Reshaping a minibinder against a Csx3 protein

The target is a CRISPR-associated protein of the Csx3 family. Its binding site is made mostly of strands and loops, and the design that faces it is a helical minibinder of 94 residues.

Target sequence: MTTYKIELEGDVMKVNFGEPAQNDQIVRDVAARLEEMTETGELKGGVLLKINGPASLPVACVLTHKVAHIYGAISVFDPKIGKYVICITHNPAYKVGDLID

Starting binder: SFERSRKALKEAKKAVKGLGPNDVDKVLAMLAVFKQYFPEEEQIAKQLEEYANEGKYLQGVMYLDVVLPYFDPEEQPMRKFMKKVFEKMAKLNQ

Modelled complex:
């Protein structure tokens, strides 16, 4: 039914592939899902977001674009390093490239 | 390393010998080999186990496609083999 799954648990946004699809459909579904989460108040912002799960480059772009302005910093889990990497920051406590748990 | 990846691949091939459409246990055995040799990649193993247990084999292929670029060429043969196993299971269960 849906091509991409997004679940927010505290400061962790867990993401995963849903029904198989090409990236154009997945990007459309991600944009719609994030808008829905904003409208329902589920996606409120905060100090730091930790995004964990698989994303192609186009999907990662749409995810981060939607959340970048409502969180103080955005981090993404690197499955080889095994830690979150700060990718976007508006908060002097975090620098781009910082590794956090 | 090259040697760790080679040993893991050999054991993984043994684990999935004779793979049929209902052999999720063989896929899980292959993933156990992966966890044994690459314990630092726990989240990769857990995600693939979840896909296998849910019959989401195409999602496992998509996942490995986005993960492979993180690894050096000498590390990729085991992960490419795991992708082939998920592809085969997807085809067997279509």
């Amino acid at each position: 039914m849906t091509t991409y799954k997004i679940e927010l648990e505290g400061d962790v946004m867990k993401v995963n592939f849903g029904e198989p699809a090409q990236n154009d459909q997945i990007v459309r579904d991600v944009a719609a899902r994030l808008e829905e989460m904003t409208e329902t108040g589920e996606l409120k912002g905060g100090v730091l977001l930790k995004i964990n799960g698989p994303a192609s480059l186009p999907v990662a772009c749409v995810l981060t674009h939607k959340v970048a302005h409502i969180y103080g910093a955005i981090s993404v889990f690197d499955p080889k390093i095994g830690k979150y990497v700060i990718c976007i920051t508006h908060n002097p406590a975090y620098k781009v490239g910082d590794l956090i748990d | 390393s090259f040697e760790r990846s080679r040993k893991a691949l050999k054991e993984a091939k043994k684990a999935v010998k004779g793979l049929g459409p209902n052999d999720v246990d063989k896929v899980l055995a292959m993933l156990a080999v992966f966890k044994q040799y690459f314990p630092e990649e726990e989240q990769i193993a857990k995600q693939l186990e979840e896909y296998a247990n849910e019959g989401k084999y195409l999602q496992g292929v998509m996942y490995l496609d986005v993960v492979l670029p993180y690894f050096d060429p000498e590390e990729q043969p085991m992960r490419k083999f795991m992708k082939k196993v998920f592809e085969k299971m997807a085809k067997l269960n279509q």

Binder helix 3 reaches target Asn16, Phe77 and Pro79, while helix 4 lies across target Phe17 and the loops carrying Pro20, Pro54 and Lys80. All structures and binding outcomes here are computational estimates, and none has been measured. Each candidate is built on and compared with the parent sequence, meaning the best design so far. Residues belong to the binder unless marked as the target's.

1. Following Gln43→Tyr and Pro77→Ala, predicted binding is enhanced. On helix 3, Gln43 hydrogen-bonds to target Asn52 and rests against target Phe77. Tyrosine gives up that bond but spreads across target Phe77, Pro79 and Gly82, a surface that plausibly suits a flat ring. Glu40 and Glu41 also engage target Lys80, which Phe71 leaves. Binder position 77 has no lasting contact, though its share of the gain cannot be separated. Both replacements carry forward.

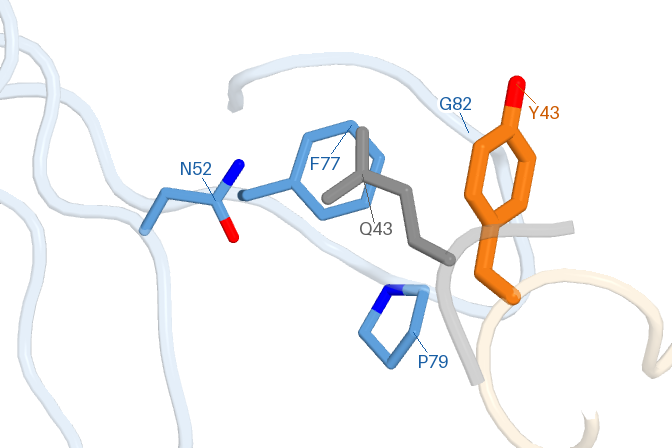
Gln43→Tyr, with the old side chain gray, the new one orange, and target Asn52, Phe77, Pro79 and Gly82 blue. The close-ups each come from a single predicted structure, whose polar contacts are dashed; the description keeps to bonds found in a majority of the models.

2. With Tyr43→Ser and Tyr51→Trp, modelled binding worsens sharply. The binder can no longer be placed reliably, so its new contacts are unknown. Serine removes the ring covering target Phe77 and Pro79, and bulky tryptophan lacks the hydroxyl with which Tyr51, also on helix 3, probably bonds to target Asn16. Either could be responsible, and neither is kept.

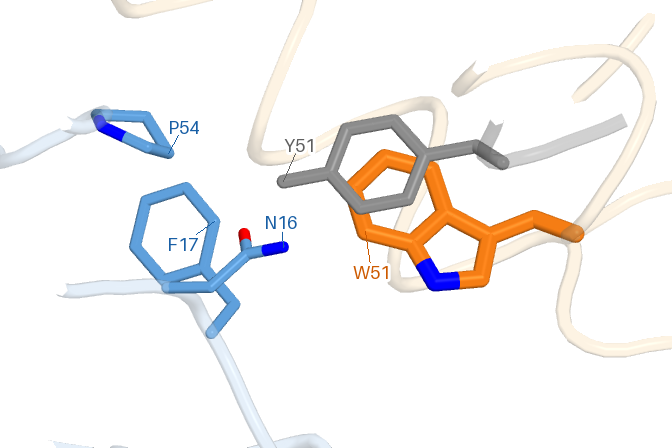
Tyr51→Trp beside target Asn16, Phe17 and Pro54.

3. Modelling of Leu9→Ile and Leu68→Glu places the candidate above the parent sequence. These positions, on helices 1 and 4, make no persistent target contact before or after, so the contacts do not explain the gain. Both replacements join the parent sequence.

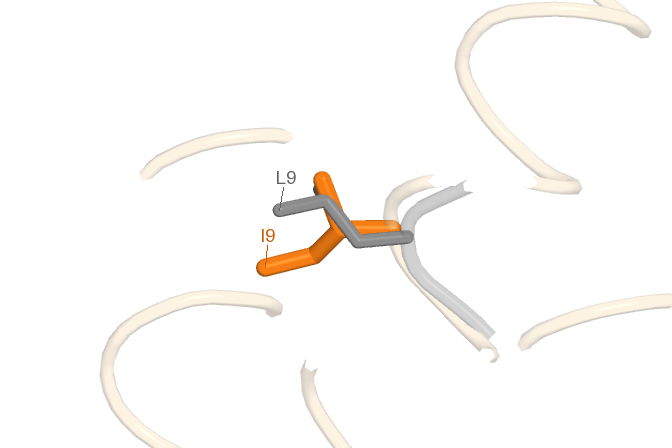
Leu9→Ile, with no target residue near enough to draw.

4. Tyr43→Phe with Tyr51→Lys appears to impair predicted binding severely. Phenylalanine still covers target Phe77 and Pro79 but misses Gly82. Lysine keeps a hydrogen bond to target Asn16 without the packing that the ring provides. Both tyrosines may offer a fit that these substitutes only partly reproduce, and both stay.

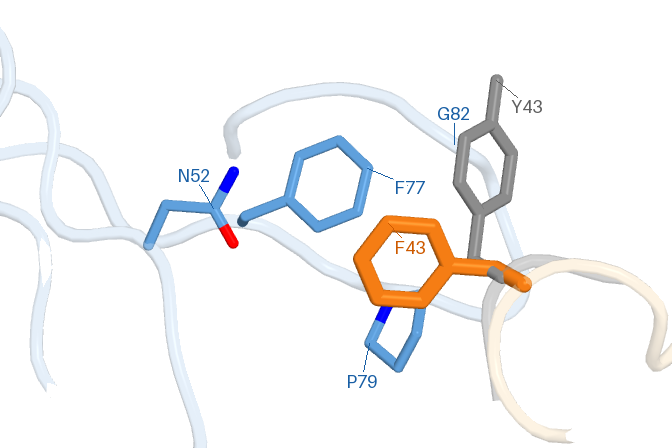
Tyr43→Phe among target Asn52, Phe77, Pro79 and Gly82.

5. Following Glu41→Asp and Glu75→His, predicted binding is essentially unaltered. The shorter acid at loop position 41 keeps its salt bridge to target Lys80 but stops lying against it, while histidine on helix 5 gives up Glu75's bridge to the same lysine. That bridge seems dispensable here. The parent sequence stands.

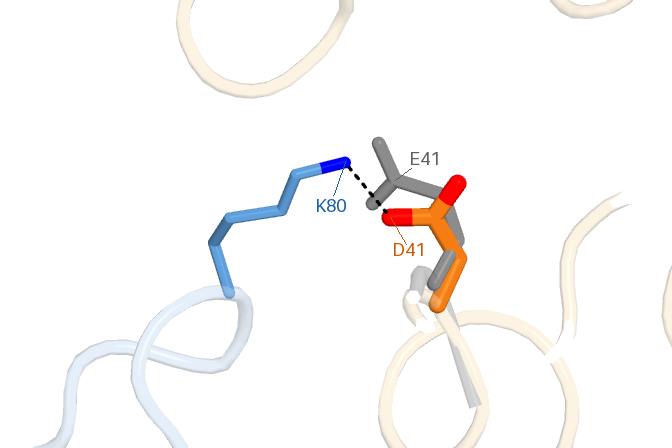
Glu41→Asp next to target Lys80.

6. For Tyr51→Phe and Tyr63→Ile, the computed consequence is much weaker binding. Phe51 still leans on target Asn16 but has no hydroxyl to bond with it. On helix 4, Ile63 keeps contact with target Pro54 and adds Phe17, yet offers the proline no aromatic face. Either loss could explain the drop, and the pair is discarded.

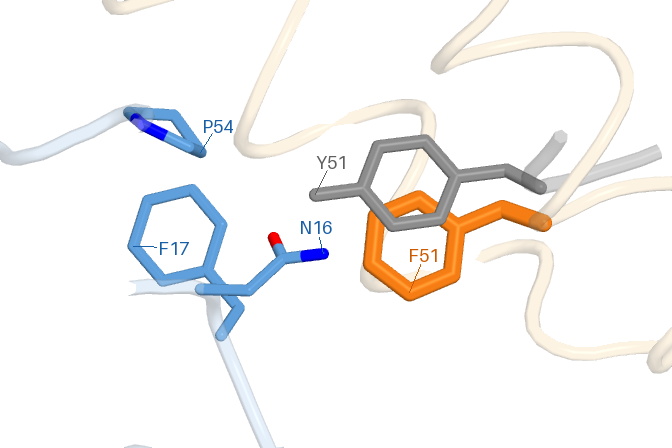
Tyr51→Phe with target Asn16, Phe17 and Pro54.

7. Modelling puts Glu40→Leu and Gln47→His about level with the parent sequence. Loop residue 40 lies against target Lys80 in either form, and His47 on helix 3 only grazes target Asn16, as glutamine does, along with Pro54. Glu41 loses its salt bridge while Tyr43 gains a hydrogen bond to target Asn52, so gains and losses may cancel. Neither replacement is adopted.

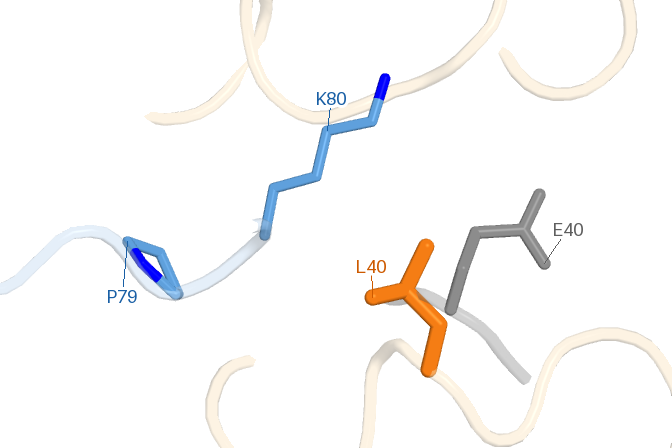
Glu40→Leu near target Pro79 and Lys80.

8. Val66→Asp and Tyr70→Asp, both on helix 4, are predicted to impair binding greatly. Val66 nestles against target Phe17, Ala55 and Ser56. Aspartate finds backbone hydrogen bonds there but brings a charge against a nonpolar ring. Asp70 abandons tyrosine's packing along target Asp78, Pro79 and Lys80 and sits near the like charge of target Asp78. Charge burial and repulsion are plausible costs, and the candidate is dropped.

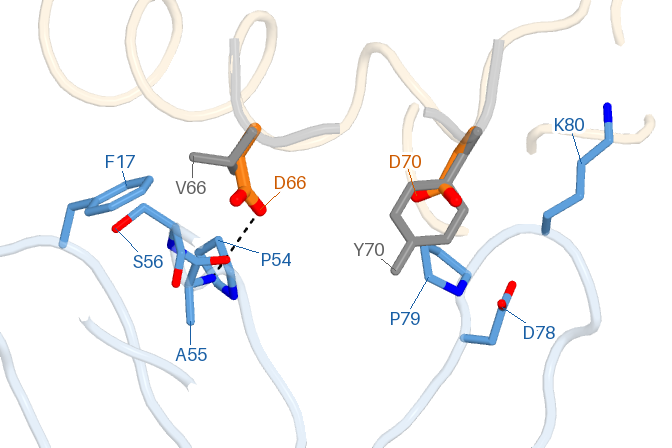
Val66→Asp and Tyr70→Asp with target Phe17, Pro54 to Ser56, and Asp78 to Lys80.

9. Following Lys56→Phe and Val66→Gln, expected binding is greatly reduced. Phenylalanine removes a positive loop charge near target Lys5 but hardly reaches that residue. Gln66 bonds to the backbone of target Ser56 while losing Ala55, and Gln59 slips off target Phe17. A longer polar side chain may fit poorly at 66, although the pairing leaves that uncertain. The parent sequence is retained.

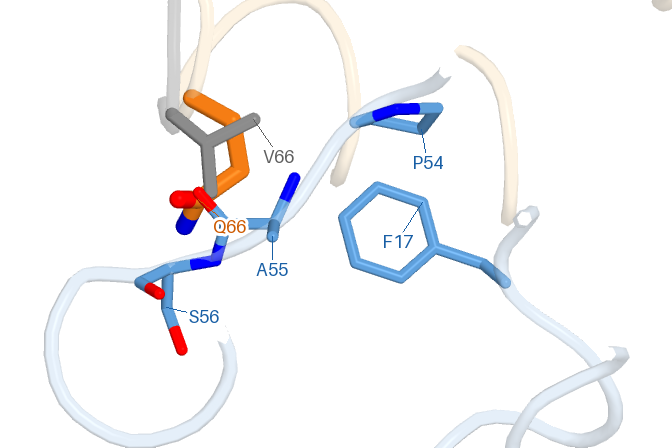
Val66→Gln facing target Phe17, Pro54, Ala55 and Ser56.

10. With Tyr63→Phe and Val66→Leu, modelled binding worsens. Phe63 still meets target Pro54, and Leu66 adds that proline to valine's contacts, but Tyr70 loses target Asp78. Extra bulk may nudge helix 4, or the missing hydroxyl may matter in a way the contacts do not show. Neither is kept.

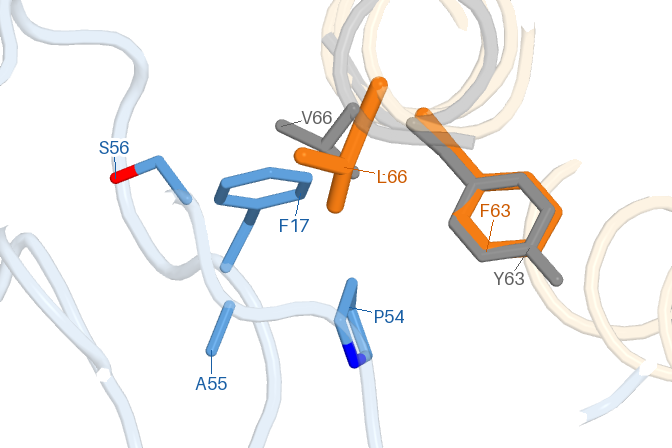
Val66→Leu and Tyr63→Phe beside target Phe17 and Pro54 to Ser56.

11. Modelling of Tyr63→His and Val66→Met places them far below the parent sequence. No trustworthy bound arrangement emerges. A more polar ring at target Pro54 and a longer chain beside target Phe17 could disturb the seating of helix 4, but this is conjecture. Tyr63 and Val66 remain.

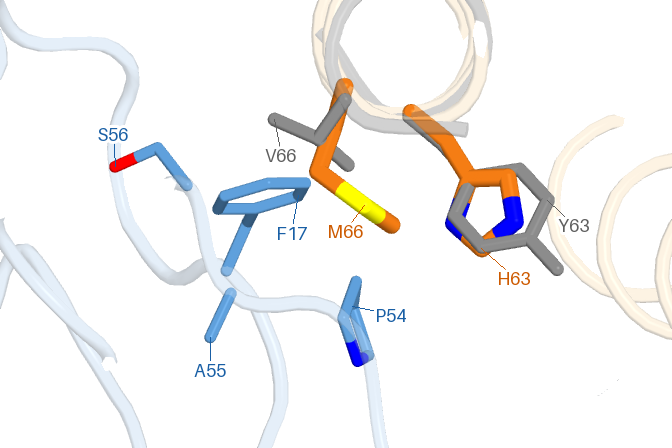
Val66→Met and Tyr63→His with target Phe17 and Pro54 to Ser56.

12. Glu41→Lys with Tyr70→Phe appears to weaken predicted binding drastically. Reversing the charge at 41 ends its contact with target Lys80, plausibly through repulsion. Phe70 keeps target Pro79 and Lys80 but loses Asp78 and the backbone hydrogen bond to the lysine. Tyr43 also leaves target Phe77 and Gly82, suggesting wider disruption. The candidate is set aside.

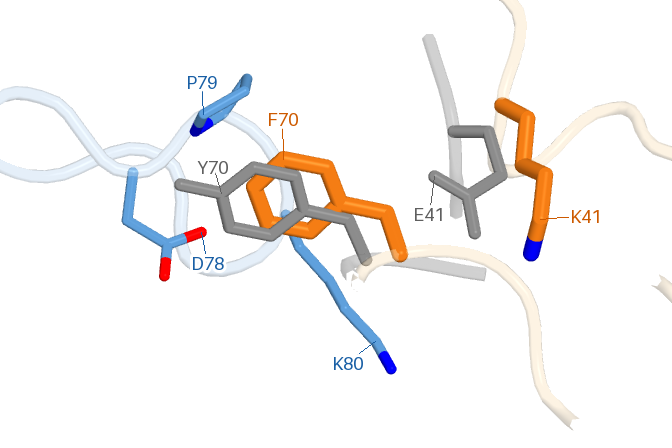
Tyr70→Phe and Glu41→Lys around target Asp78, Pro79 and Lys80.

13. Following Asp25→Glu and Leu58→Glu, computed binding is about the same. Position 25 on helix 2 has no stable target contact either way. On helix 4, Glu58 touches target Pro20 as leucine does, perhaps using its hydrocarbon stem. The parent sequence is unchanged.

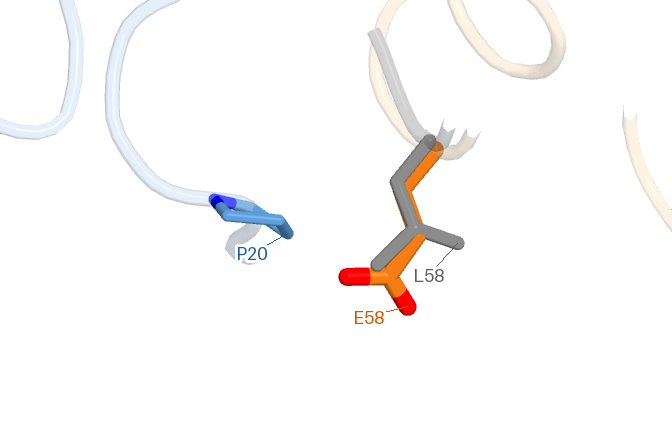
Leu58→Glu beside target Pro20.

14. For Leu58→Tyr and Gln59→Ala, the prediction is that binding worsens. Tyr58 maintains the contact with target Pro20. Gln59 lies against target Phe17 and hydrogen-bonds to the backbone of target Gly18, whereas alanine just brushes the ring and cannot make that bond. This makes 59 the likelier cause, and neither replacement is retained.

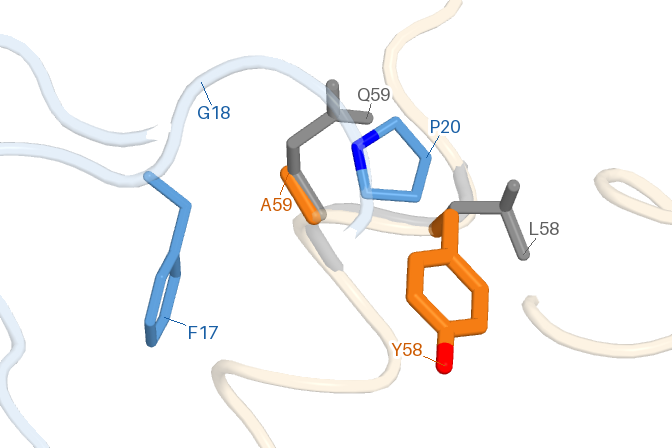
Gln59→Ala and Leu58→Tyr near target Phe17, Gly18 and Pro20.

15. Modelling puts Glu40→Asp and Glu41→Leu above the parent sequence. Beforehand, both glutamates lie against target Lys80, with Glu41 forming a salt bridge. Now Asp40 supplies the bridge and Leu41 the packing. This division may suit lysine, which has a charged tip on a nonpolar stem. Both replacements carry forward.

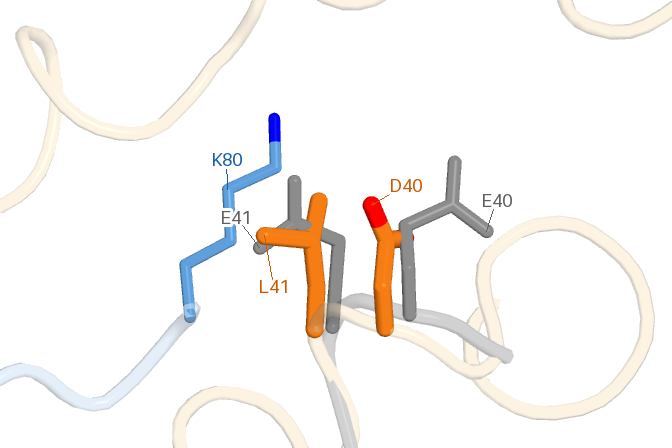
Glu40→Asp and Glu41→Leu around target Lys80.

16. Ile9→Leu and Asp40→Glu appear to have little effect on predicted binding. Position 9 still makes no lasting contact. Glu40 merely skims target Pro79 and Lys80, and the salt bridges from both 40 and 75 disappear. Those bridges therefore seem optional, hinting that Leu41 contributes to the previous gain. The parent sequence stays.

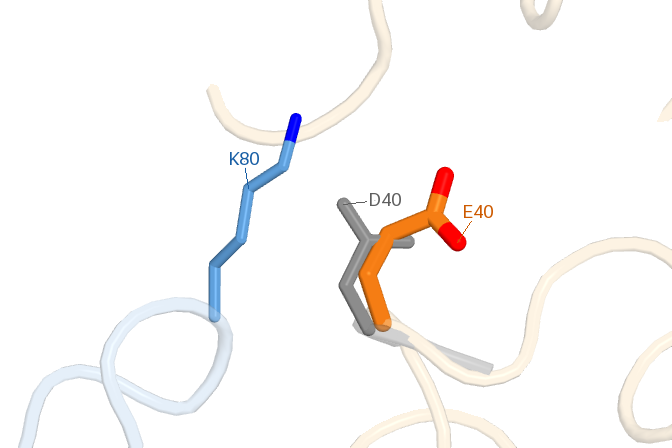
Asp40→Glu next to target Lys80.

17. Following Met62→Gln and Tyr70→Phe, predicted binding is reduced. Met62 on helix 4 spans target Phe17 and Pro20, while the more polar glutamine keeps only the phenylalanine. Phe70 preserves tyrosine's contacts this time. Lost nonpolar packing at 62 is a reasonable explanation, though a cost from the missing hydroxyl cannot be excluded. Neither is adopted.

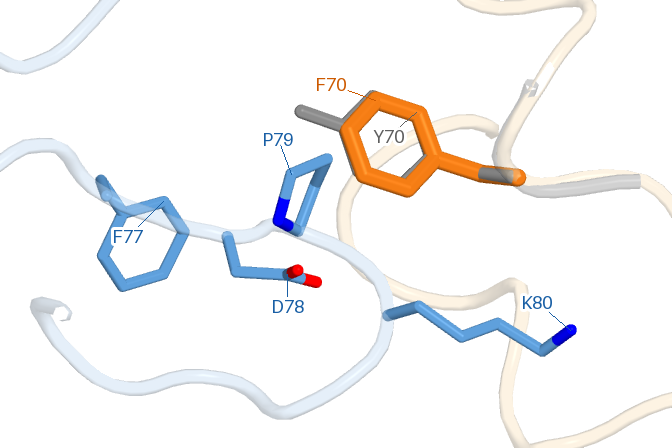
Tyr70→Phe along target Phe77, Asp78, Pro79 and Lys80.

The best design overall is candidate 15, predicted to bind far better than the starting binder and with a confidently modelled interface. It carries Leu9→Ile, Glu40→Asp, Glu41→Leu, Gln43→Tyr, Leu68→Glu and Pro77→Ala.

Final binder: SFERSRKAIKEAKKAVKGLGPNDVDKVLAMLAVFKQYFPDLEYIAKQLEEYANEGKYLQGVMYLDVVEPYFDPEEQAMRKFMKKVFEKMAKLNQ

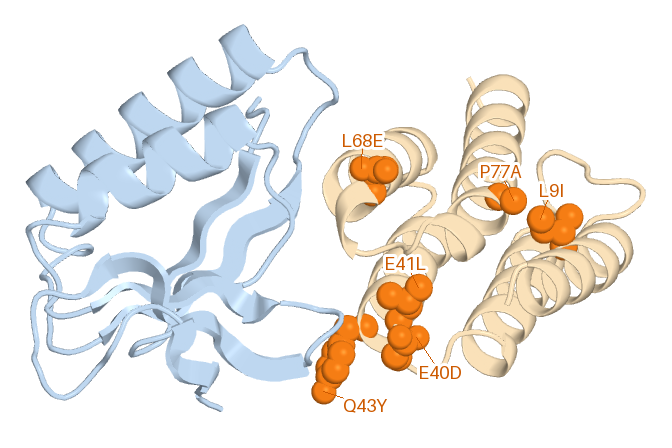
The final complex, with the target pale blue, the binder pale orange, and side chains that differ from the start as orange spheres.

So what does this target want? Every replacement comes paired with another, so preferences at single positions are inferences. On helix 3, the predictions favor tyrosine at 43 to cover target Phe77, Pro79 and Gly82, and tyrosine at 51 to give target Asn16 both packing and a hydrogen bond. On helix 4, they favor Gln59 bonding to the backbone of target Gly18, nonpolar Met62 and compact Val66 against target Phe17, Tyr63 on target Pro54, and Tyr70 along target Asp78 to Lys80. Around that lysine, they favor a nonpolar side chain at 41 with acids nearby, such as Asp40, Asp72 and Glu75.

Positions 40, 47, 58 and 75 tolerate some variation. The predictions argue against longer or polar side chains at 66, an acid facing target Asp78, a positive charge beside target Lys80, and exchanging the interface tyrosines, even for phenylalanine.